Target, a Spo0E-like sporulation regulatory protein from Nitrobacteraceae: MDRNLVLLNRNIARLRRDVRLQSCEIEQLIAADLDCTPAAQRLMRAQADLVLFIERRERLIAPAAHER

Starting binder, a nanobody (VHH): EVQLVESGGGLVQPGGSLTLSCAASGFTFRNATMAWYRQAPGKKRELVAGVIHLGVTLYMDSVKGRFTISRDNAKNSVYLQMNSLRAEDTAVYYCAAFVLSGSGDYQFYWGQGTLVTVSS

Modelled complex:
Amino acid sequence: MDRNLVLLNRNIARLRRDVRLQSCEIEQLIAADLDCTPAAQRLMRAQADLVLFIERRERLIAPAAHER
Amino acid sequence: EVQLVESGGGLVQPGGSLTLSCAASGFTFRNATMAWYRQAPGKKRELVAGVIHLGVTLYMDSVKGRFTISRDNAKNSVYLQMNSLRAEDTAVYYCAAFVLSGSGDYQFYWGQGTLVTVSS
Repeated sequence: MDRNLVLLNRNIARLRRDVRLQSCEIEQLIAADLDCTPAAQRLMRAQADLVLFIERRERLIAPAAHER
Repeated sequence: EVQLVESGGGLVQPGGSLTLSCAASGFTFRNATMAWYRQAPGKKRELVAGVIHLGVTLYMDSVKGRFTISRDNAKNSVYLQMNSLRAEDTAVYYCAAFVLSGSGDYQFYWGQGTLVTVSS
């Protein structure tokens, strides 16, 4: 198995876990009537990072040297 | 199946305004984080604005004060009001949904995109 693909899969799994934890944090803050804006920013950044890592993995498993 | 259909793109002069719309189906809309991403030619997609399922909104710094995201859970729709448009806002804009899957992980889905061109 390609070592780079293994590392990307581990990072993707970590980011998915981070998104779940941050979603829980937001719900806890709202239940406590606290400001959730910083947590919402962290969630959106984690979601954007996850998208980027999935796109990078797609490039690794795609057929080599294809344009478009 | 999940579908996201964007509309409202077009050609506009700098300083102008557009409203993008996204009609969603195939998932429980009120439970999803909805977002707009954009992709300029030769660049990677980037987050523009998002709204979590409880209505809290977020904007990237480059659009804050100019763009407004909103959602209508009764119509399964999300909107992006774009004001004070600049040439650097030229991109294909994608509606995105982050949906909790049956495995407990969030999955994300894209629409086909709608082109916004800001040019004099």

The site lay on the target's helices. At the start, binder residues Thr33 of CDR1 and Ile52 and Leu58 of CDR2 gathered around target Met44, while binder Leu54 and Val56 reached target Ile30 and Ala40, respectively. Target Val51 was covered by Phe98 and Phe108 of CDR3 and by framework Trp110. Also in CDR3, Asp105 and Tyr106 faced target Arg16, Val19 and Arg20.

Residues are numbered sequentially along each chain, without an antibody numbering scheme. All structures and outcomes described here were computed rather than measured, and real binding may differ.

## Variant 1: F98N

The replacement evaluated was F98N, and the resulting nanobody was predicted to bind far more tightly than the starting design. In CDR3, Phe98 had rested against target Gln47 and Val51. Asn98 gave up Val51 but stayed against Gln47 and formed a hydrogen bond with it, while binder Phe108 gained contacts with target Gln47 and Leu50. The smaller amide probably both suited the polar glutamine and left room for the nearby ring. This variant became the running best.

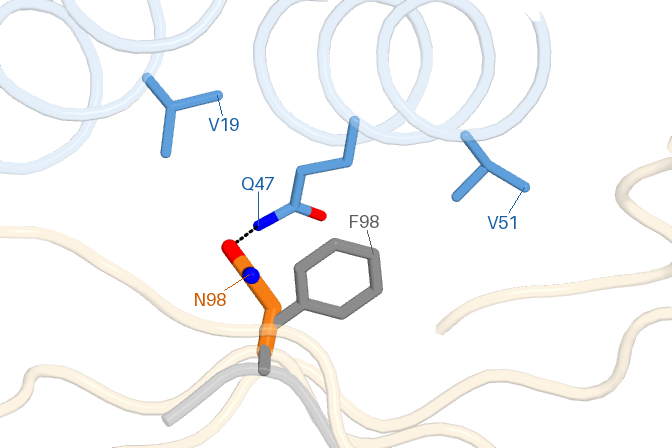
F98N, with the old side chain in gray, the new one in orange, and target Val19, Gln47 and Val51 in blue. The close-ups each come from a single predicted structure, whose polar contacts are dashed; the description keeps to bonds found in a majority of the models.

## Variant 2: L100V

Variant L100V had lower predicted affinity for the target than the running best. Neither leucine nor valine at this CDR3 position made a consistent contact with the target, so the contacts did not explain the loss. The replacement was set aside.

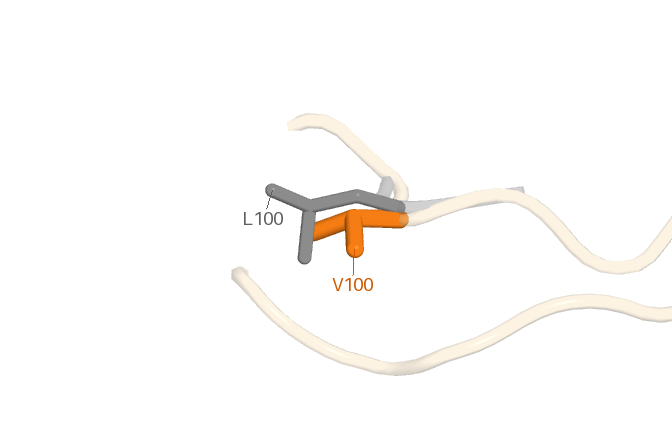
L100V, with no target residue close enough to be drawn.

## Variant 3: R30S/H53R/V56G

Taken together, R30S/H53R/V56G appeared to disfavor binding strongly in the prediction. Binder Arg30 in CDR1 had made no lasting contact. In CDR2, His53 had only grazed target Glu27, whereas Val56 had sat against target Thr37 and Ala40. The variant could not be placed reliably on the target. Removing the valine side chain was a plausible cause, although the three effects could not be separated. None of the replacements was kept.

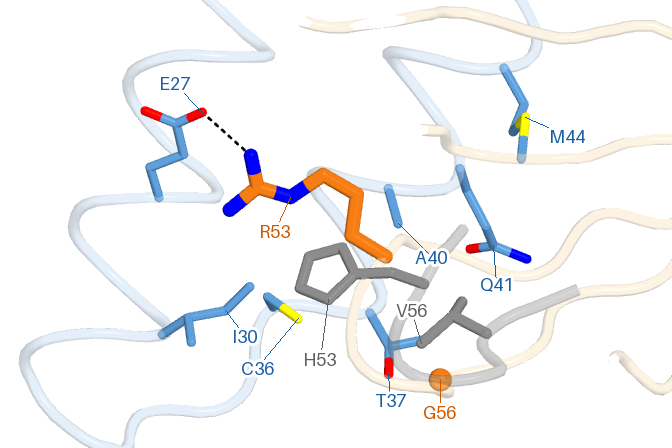
V56G and H53R, shown with target residues including Glu27, Ile30, Thr37 and Ala40.

## Variant 4: V56S/Y106A/Q107Y

After V56S/Y106A/Q107Y, the computed affinity was far lower than that of the running best. Serine put a polar group where binder Val56 had met target Thr37 and Ala40. Alanine removed the CDR3 tyrosine that had lain across target Val19, Arg20 and Ser23 and hydrogen-bonded to Ser23. Binder Gln107 had only brushed target Arg16. No dependable complex emerged, perhaps because two contact patches were disturbed at once, and the variant was dropped.

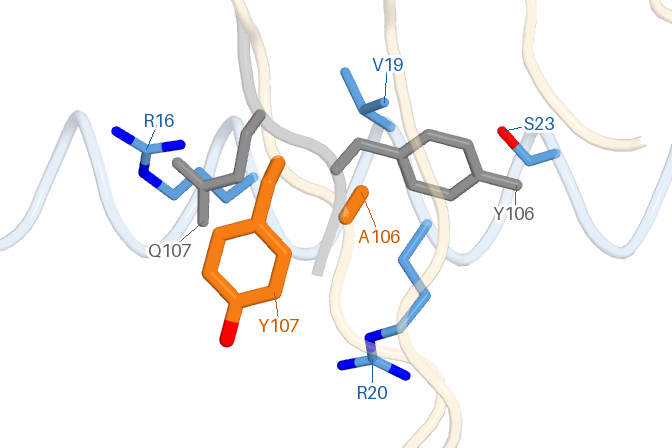
Y106A and Q107Y beside target Arg16, Val19, Arg20 and Ser23.

## Variant 5: F108V

F108V weakened predicted binding relative to the running best. The CDR3 phenylalanine had spanned target Gln47, Leu50 and Val51, whereas the shorter valine held no stable contact. Binder Tyr106 picked up target Leu50, but binder Thr33 and Asn98 lost their hydrogen bonds to Gln47, and the salt bridge from binder Asp105 to target Arg20 disappeared. The ring seemed to support interactions beyond its own, and Phe108 was retained.

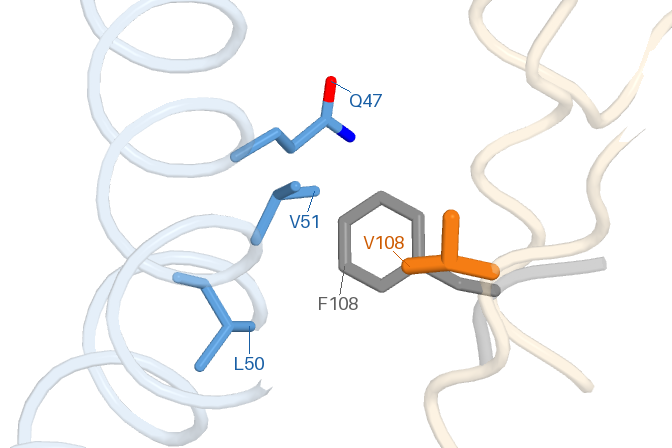
F108V facing target Gln47, Leu50 and Val51.

## Variant 6: T33E

T33E was evaluated next, giving a binder expected to be far looser than the running best. Thr33 in CDR1 had nestled against target Met44 and Gln47, with a hydrogen bond to the latter. With glutamate, the binding arrangement was too uncertain to interpret. A longer, charged side chain probably fitted poorly against these uncharged residues. Thr33 stayed.

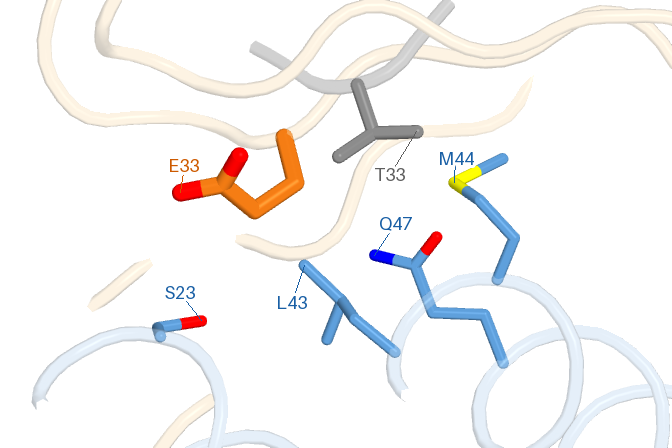
T33E among target Ser23, Leu43, Met44 and Gln47.

## Variant 7: V56Y

Variant V56Y showed much lower modelled affinity than the running best. The compact CDR2 valine had fitted against target Thr37 and Ala40, and the tyrosine variant yielded no trustworthy complex. These small target side chains presumably brought the helix too close to accommodate an aromatic ring. The replacement was not carried forward.

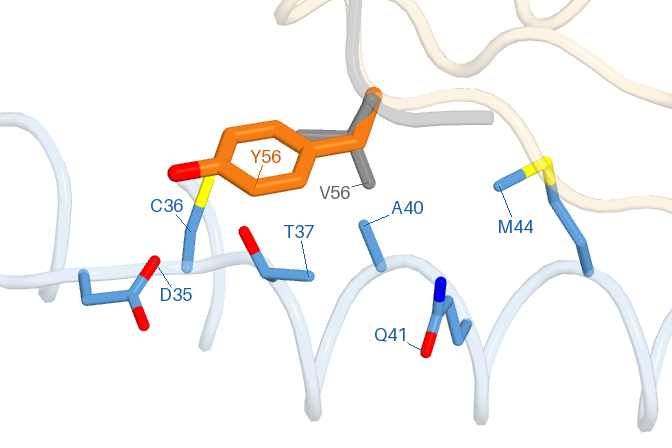
V56Y laid onto the earlier design's pose, with target residues including Cys36, Thr37, Ala40 and Gln41.

## Variant 8: I52T

Taken on its own, I52T appeared to be highly unfavorable for predicted binding. Ile52 in CDR2 had made nonpolar contacts with target Ala40 and Met44, and with threonine the nanobody had no well-defined position. Threonine keeps the branching of isoleucine but is shorter and more polar, suggesting that this spot needed hydrophobic bulk. The running best was unchanged.

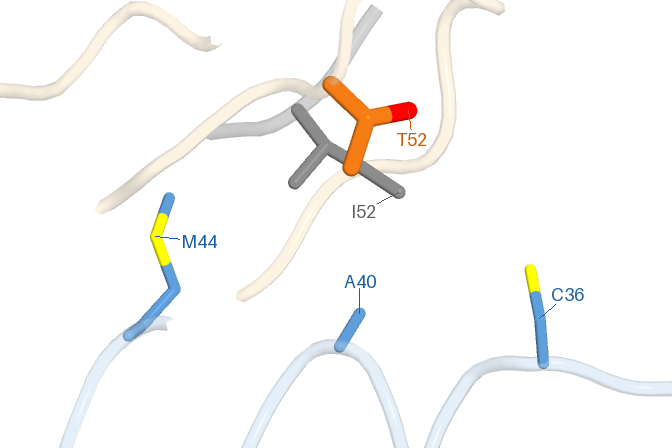
I52T near target Cys36, Ala40 and Met44.

## Variant 9: F108L

After F108L, the expected affinity fell far below that of the running best. Where the CDR3 ring had covered target Gln47, Leu50 and Val51, leucine only skimmed Val51. Binder Thr33 and Asn98 again lost their hydrogen bonds to Gln47, and binder Ile52 came away from target Met44. Together with F108V, this implied that hydrophobicity was insufficient without the broad, flat ring. Phe108 was kept.

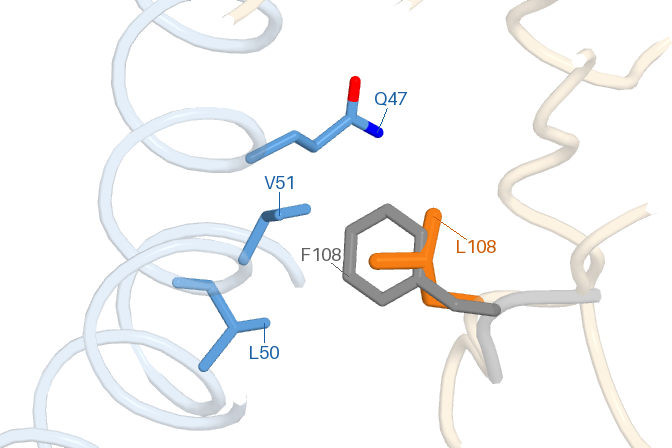
F108L opposite target Gln47, Leu50 and Val51.

## Variant 10: Y106F

Y106F had essentially no effect on predicted binding. Phenylalanine preserved the contacts of this CDR3 position with target Val19, Arg20 and Ser23, losing only the hydrogen bond to Ser23. The tyrosine hydroxyl therefore seemed to contribute little. The running best, with Tyr106, remained in place.

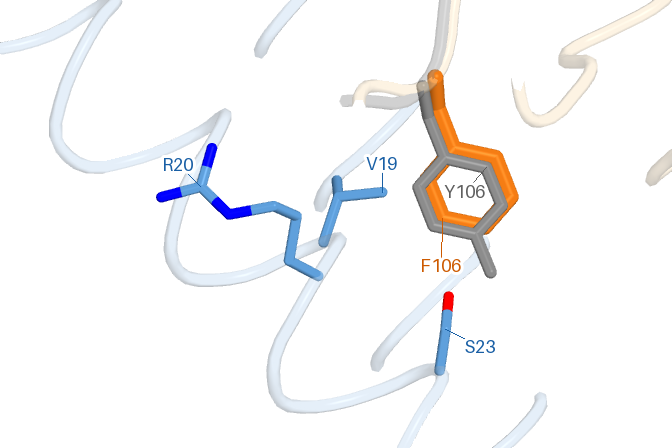
Y106F alongside target Val19, Arg20 and Ser23.

## Variant 11: T33S/L54M/V56N

The combination evaluated was T33S/L54M/V56N, and it was predicted to bind much more loosely than the running best. All three binder positions had touched the target: Thr33 at Met44 and Gln47, Leu54 at Ile30, and Val56 at Thr37 and Ala40. The new contacts could not be established. Losing the threonine methyl group or making position 56 polar might have spoiled the fit, but no single replacement could be blamed. All three were discarded.

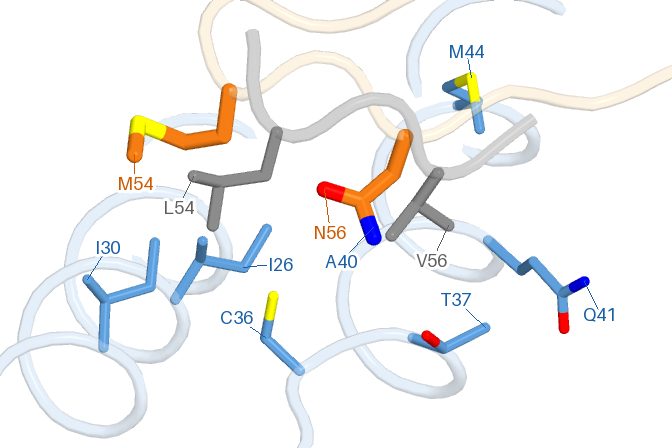
V56N and L54M, shown with target residues including Ile30, Cys36, Thr37 and Ala40.

## Variant 12: T33N

Variant T33N had far lower computed affinity than the running best. Asparagine made only glancing contact with target Leu43 and Gln47, in place of the CDR1 threonine's close fit with Met44 and Gln47 and its hydrogen bond. Binder Asn98 also lost its bond to Gln47, and binder Phe108 left target Leu50. As with T33E, a polar group apparently could not substitute for threonine's compact, branched shape. Thr33 was retained.

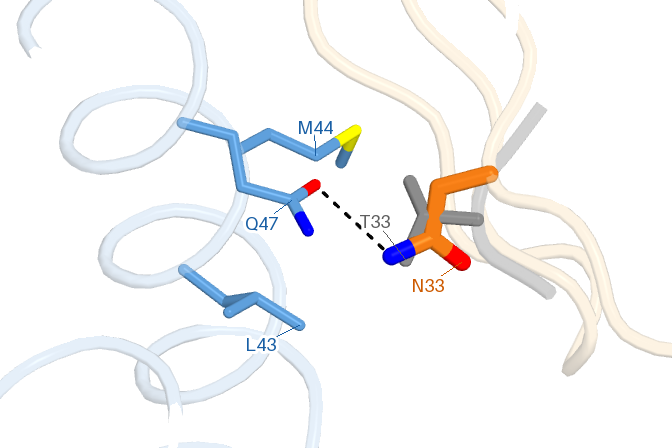
T33N next to target Leu43, Met44 and Gln47.

## Variant 13: Y106R

By itself, Y106R appeared to disfavor modelled binding severely. Arginine kept a hydrogen bond to target Ser23 but lost the ring's packing against Val19, Arg20 and Ser23. The salt bridge between binder Asp105 and target Arg20 also broke. A positive charge in this part of CDR3 was probably repelled by target Arg16 and Arg20. The running best stood.

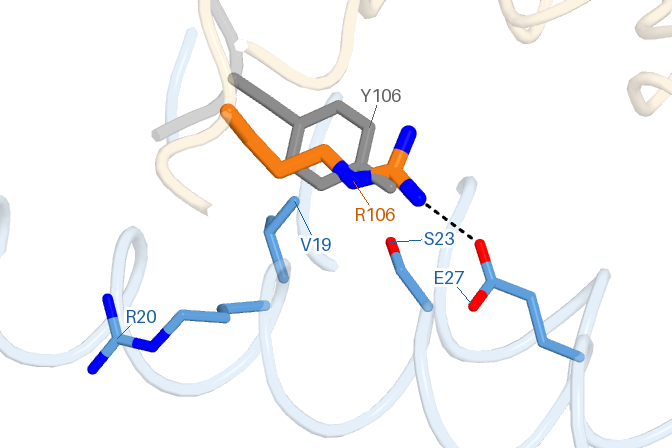
Y106R with target Val19, Arg20, Ser23 and Glu27.

## Variant 14: L100V/S101D/Y106D

After L100V/S101D/Y106D, all in CDR3, the predicted affinity was higher than that of the running best. Asp106 gave up the tyrosine's contacts with target Arg20 and Ser23, stayed against Val19 and formed a salt bridge with Arg16. Binder Val100 lightly touched target Val19 and Ser23, where Leu100 had made no regular contact, and position 101 remained without a partner.

Charge complementarity with the target's arginines was a likely explanation, consistent with Y106R. However, Y106D was not tested alone, and L100V had been unfavorable in isolation, so the gain could be assigned only to the set. All three replacements entered the running best.

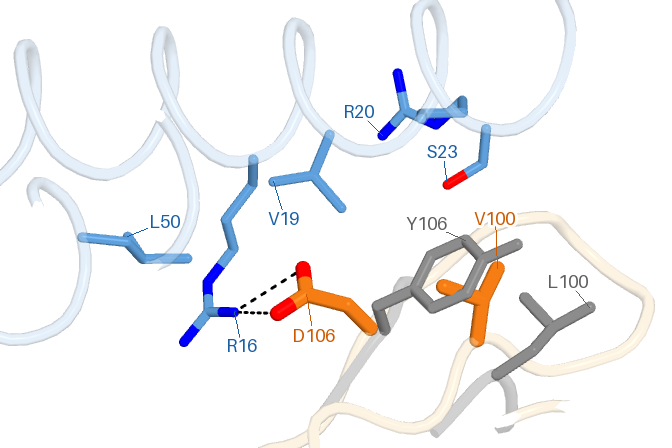
Y106D and L100V with target Arg16, Val19, Arg20, Ser23 and Leu50.

## Variant 15: L54A

L54A improved predicted binding over the running best. Leu54 in CDR2 had leaned on target Ile30, whereas alanine made only faint contact with Ile30 and with Cys36 in a target loop. The contacts did not account for the gain, though a smaller side chain may have let CDR2 settle more easily. The replacement was carried forward.

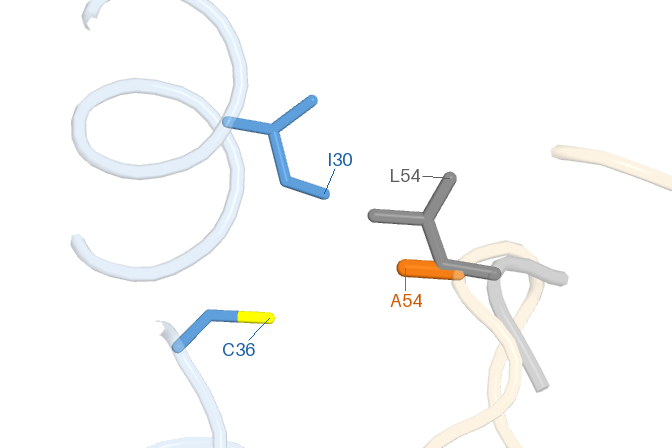
L54A near target Ile30 and Cys36.

## Variant 16: H53R

H53R was evaluated alone, and the resulting binder was predicted to be looser than the running best. His53 in CDR2 had no persistent target contact at this stage. Arginine formed a salt bridge with target Glu27, but binder Thr33 lost its hydrogen bond to target Gln47. The new ion pair apparently did not compensate for that disturbance, and His53 was kept.

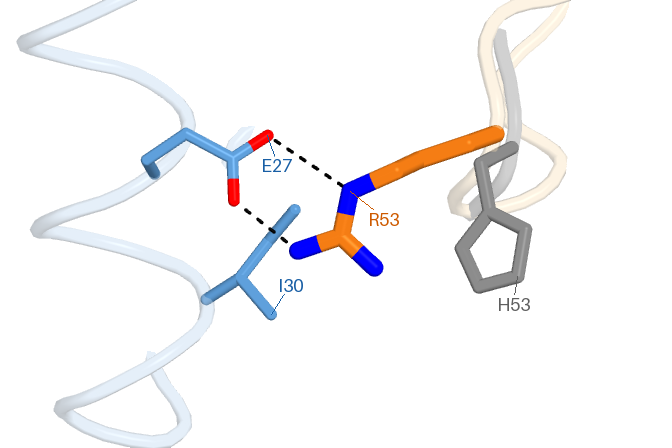
H53R beside target Glu27 and Ile30.

## The overall best design

The best design was variant 15, which carried L54A/F98N/L100V/S101D/Y106D and was predicted to bind far more tightly than the start.

Its sequence was: EVQLVESGGGLVQPGGSLTLSCAASGFTFRNATMAWYRQAPGKKRELVAGVIHAGVTLYMDSVKGRFTISRDNAKNSVYLQMNSLRAEDTAVYYCAANVVDGSGDDQFYWGQGTLVTVSS

Its interface was modelled with confidence and extended into the nanobody framework. There, Tyr37, Leu47 and Trp110 together covered target Ala48 and Val51, Lys44 met target Leu52, and binder Arg45 formed a salt bridge with target Glu55.

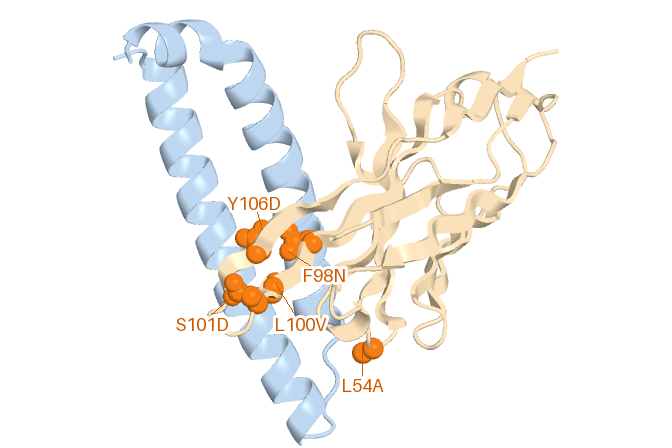
The whole final complex, with the target in pale blue, the binder in pale orange and the side chains that differ from the start as orange spheres.

## What the target wants from a binder

The predictions favored a close fit around target Met44, Gln47 and Val51. On the binder, this meant threonine at 33 and asparagine at 98, both hydrogen-bonded to Gln47, and an aromatic ring at 108 across Gln47, Leu50 and Val51. In CDR2, they favored hydrophobic Ile52 and compact Val56 against target Ala40, with a small residue at 54.

Near target Arg16 and Arg20, the preferred CDR3 was acidic, with salt bridges from Asp105 and Asp106, the latter introduced together with Val100 and Asp101. Tyrosine and phenylalanine served about equally at 106 in the earlier loop.

The predictions argued against arginine at binder position 106, aliphatic residues at 108, longer polar side chains at 33, a smaller polar residue at 52 and a bulky ring at 56. They also disfavored arginine at 53, whose added salt bridge came with the loss of a central hydrogen bond to target Gln47.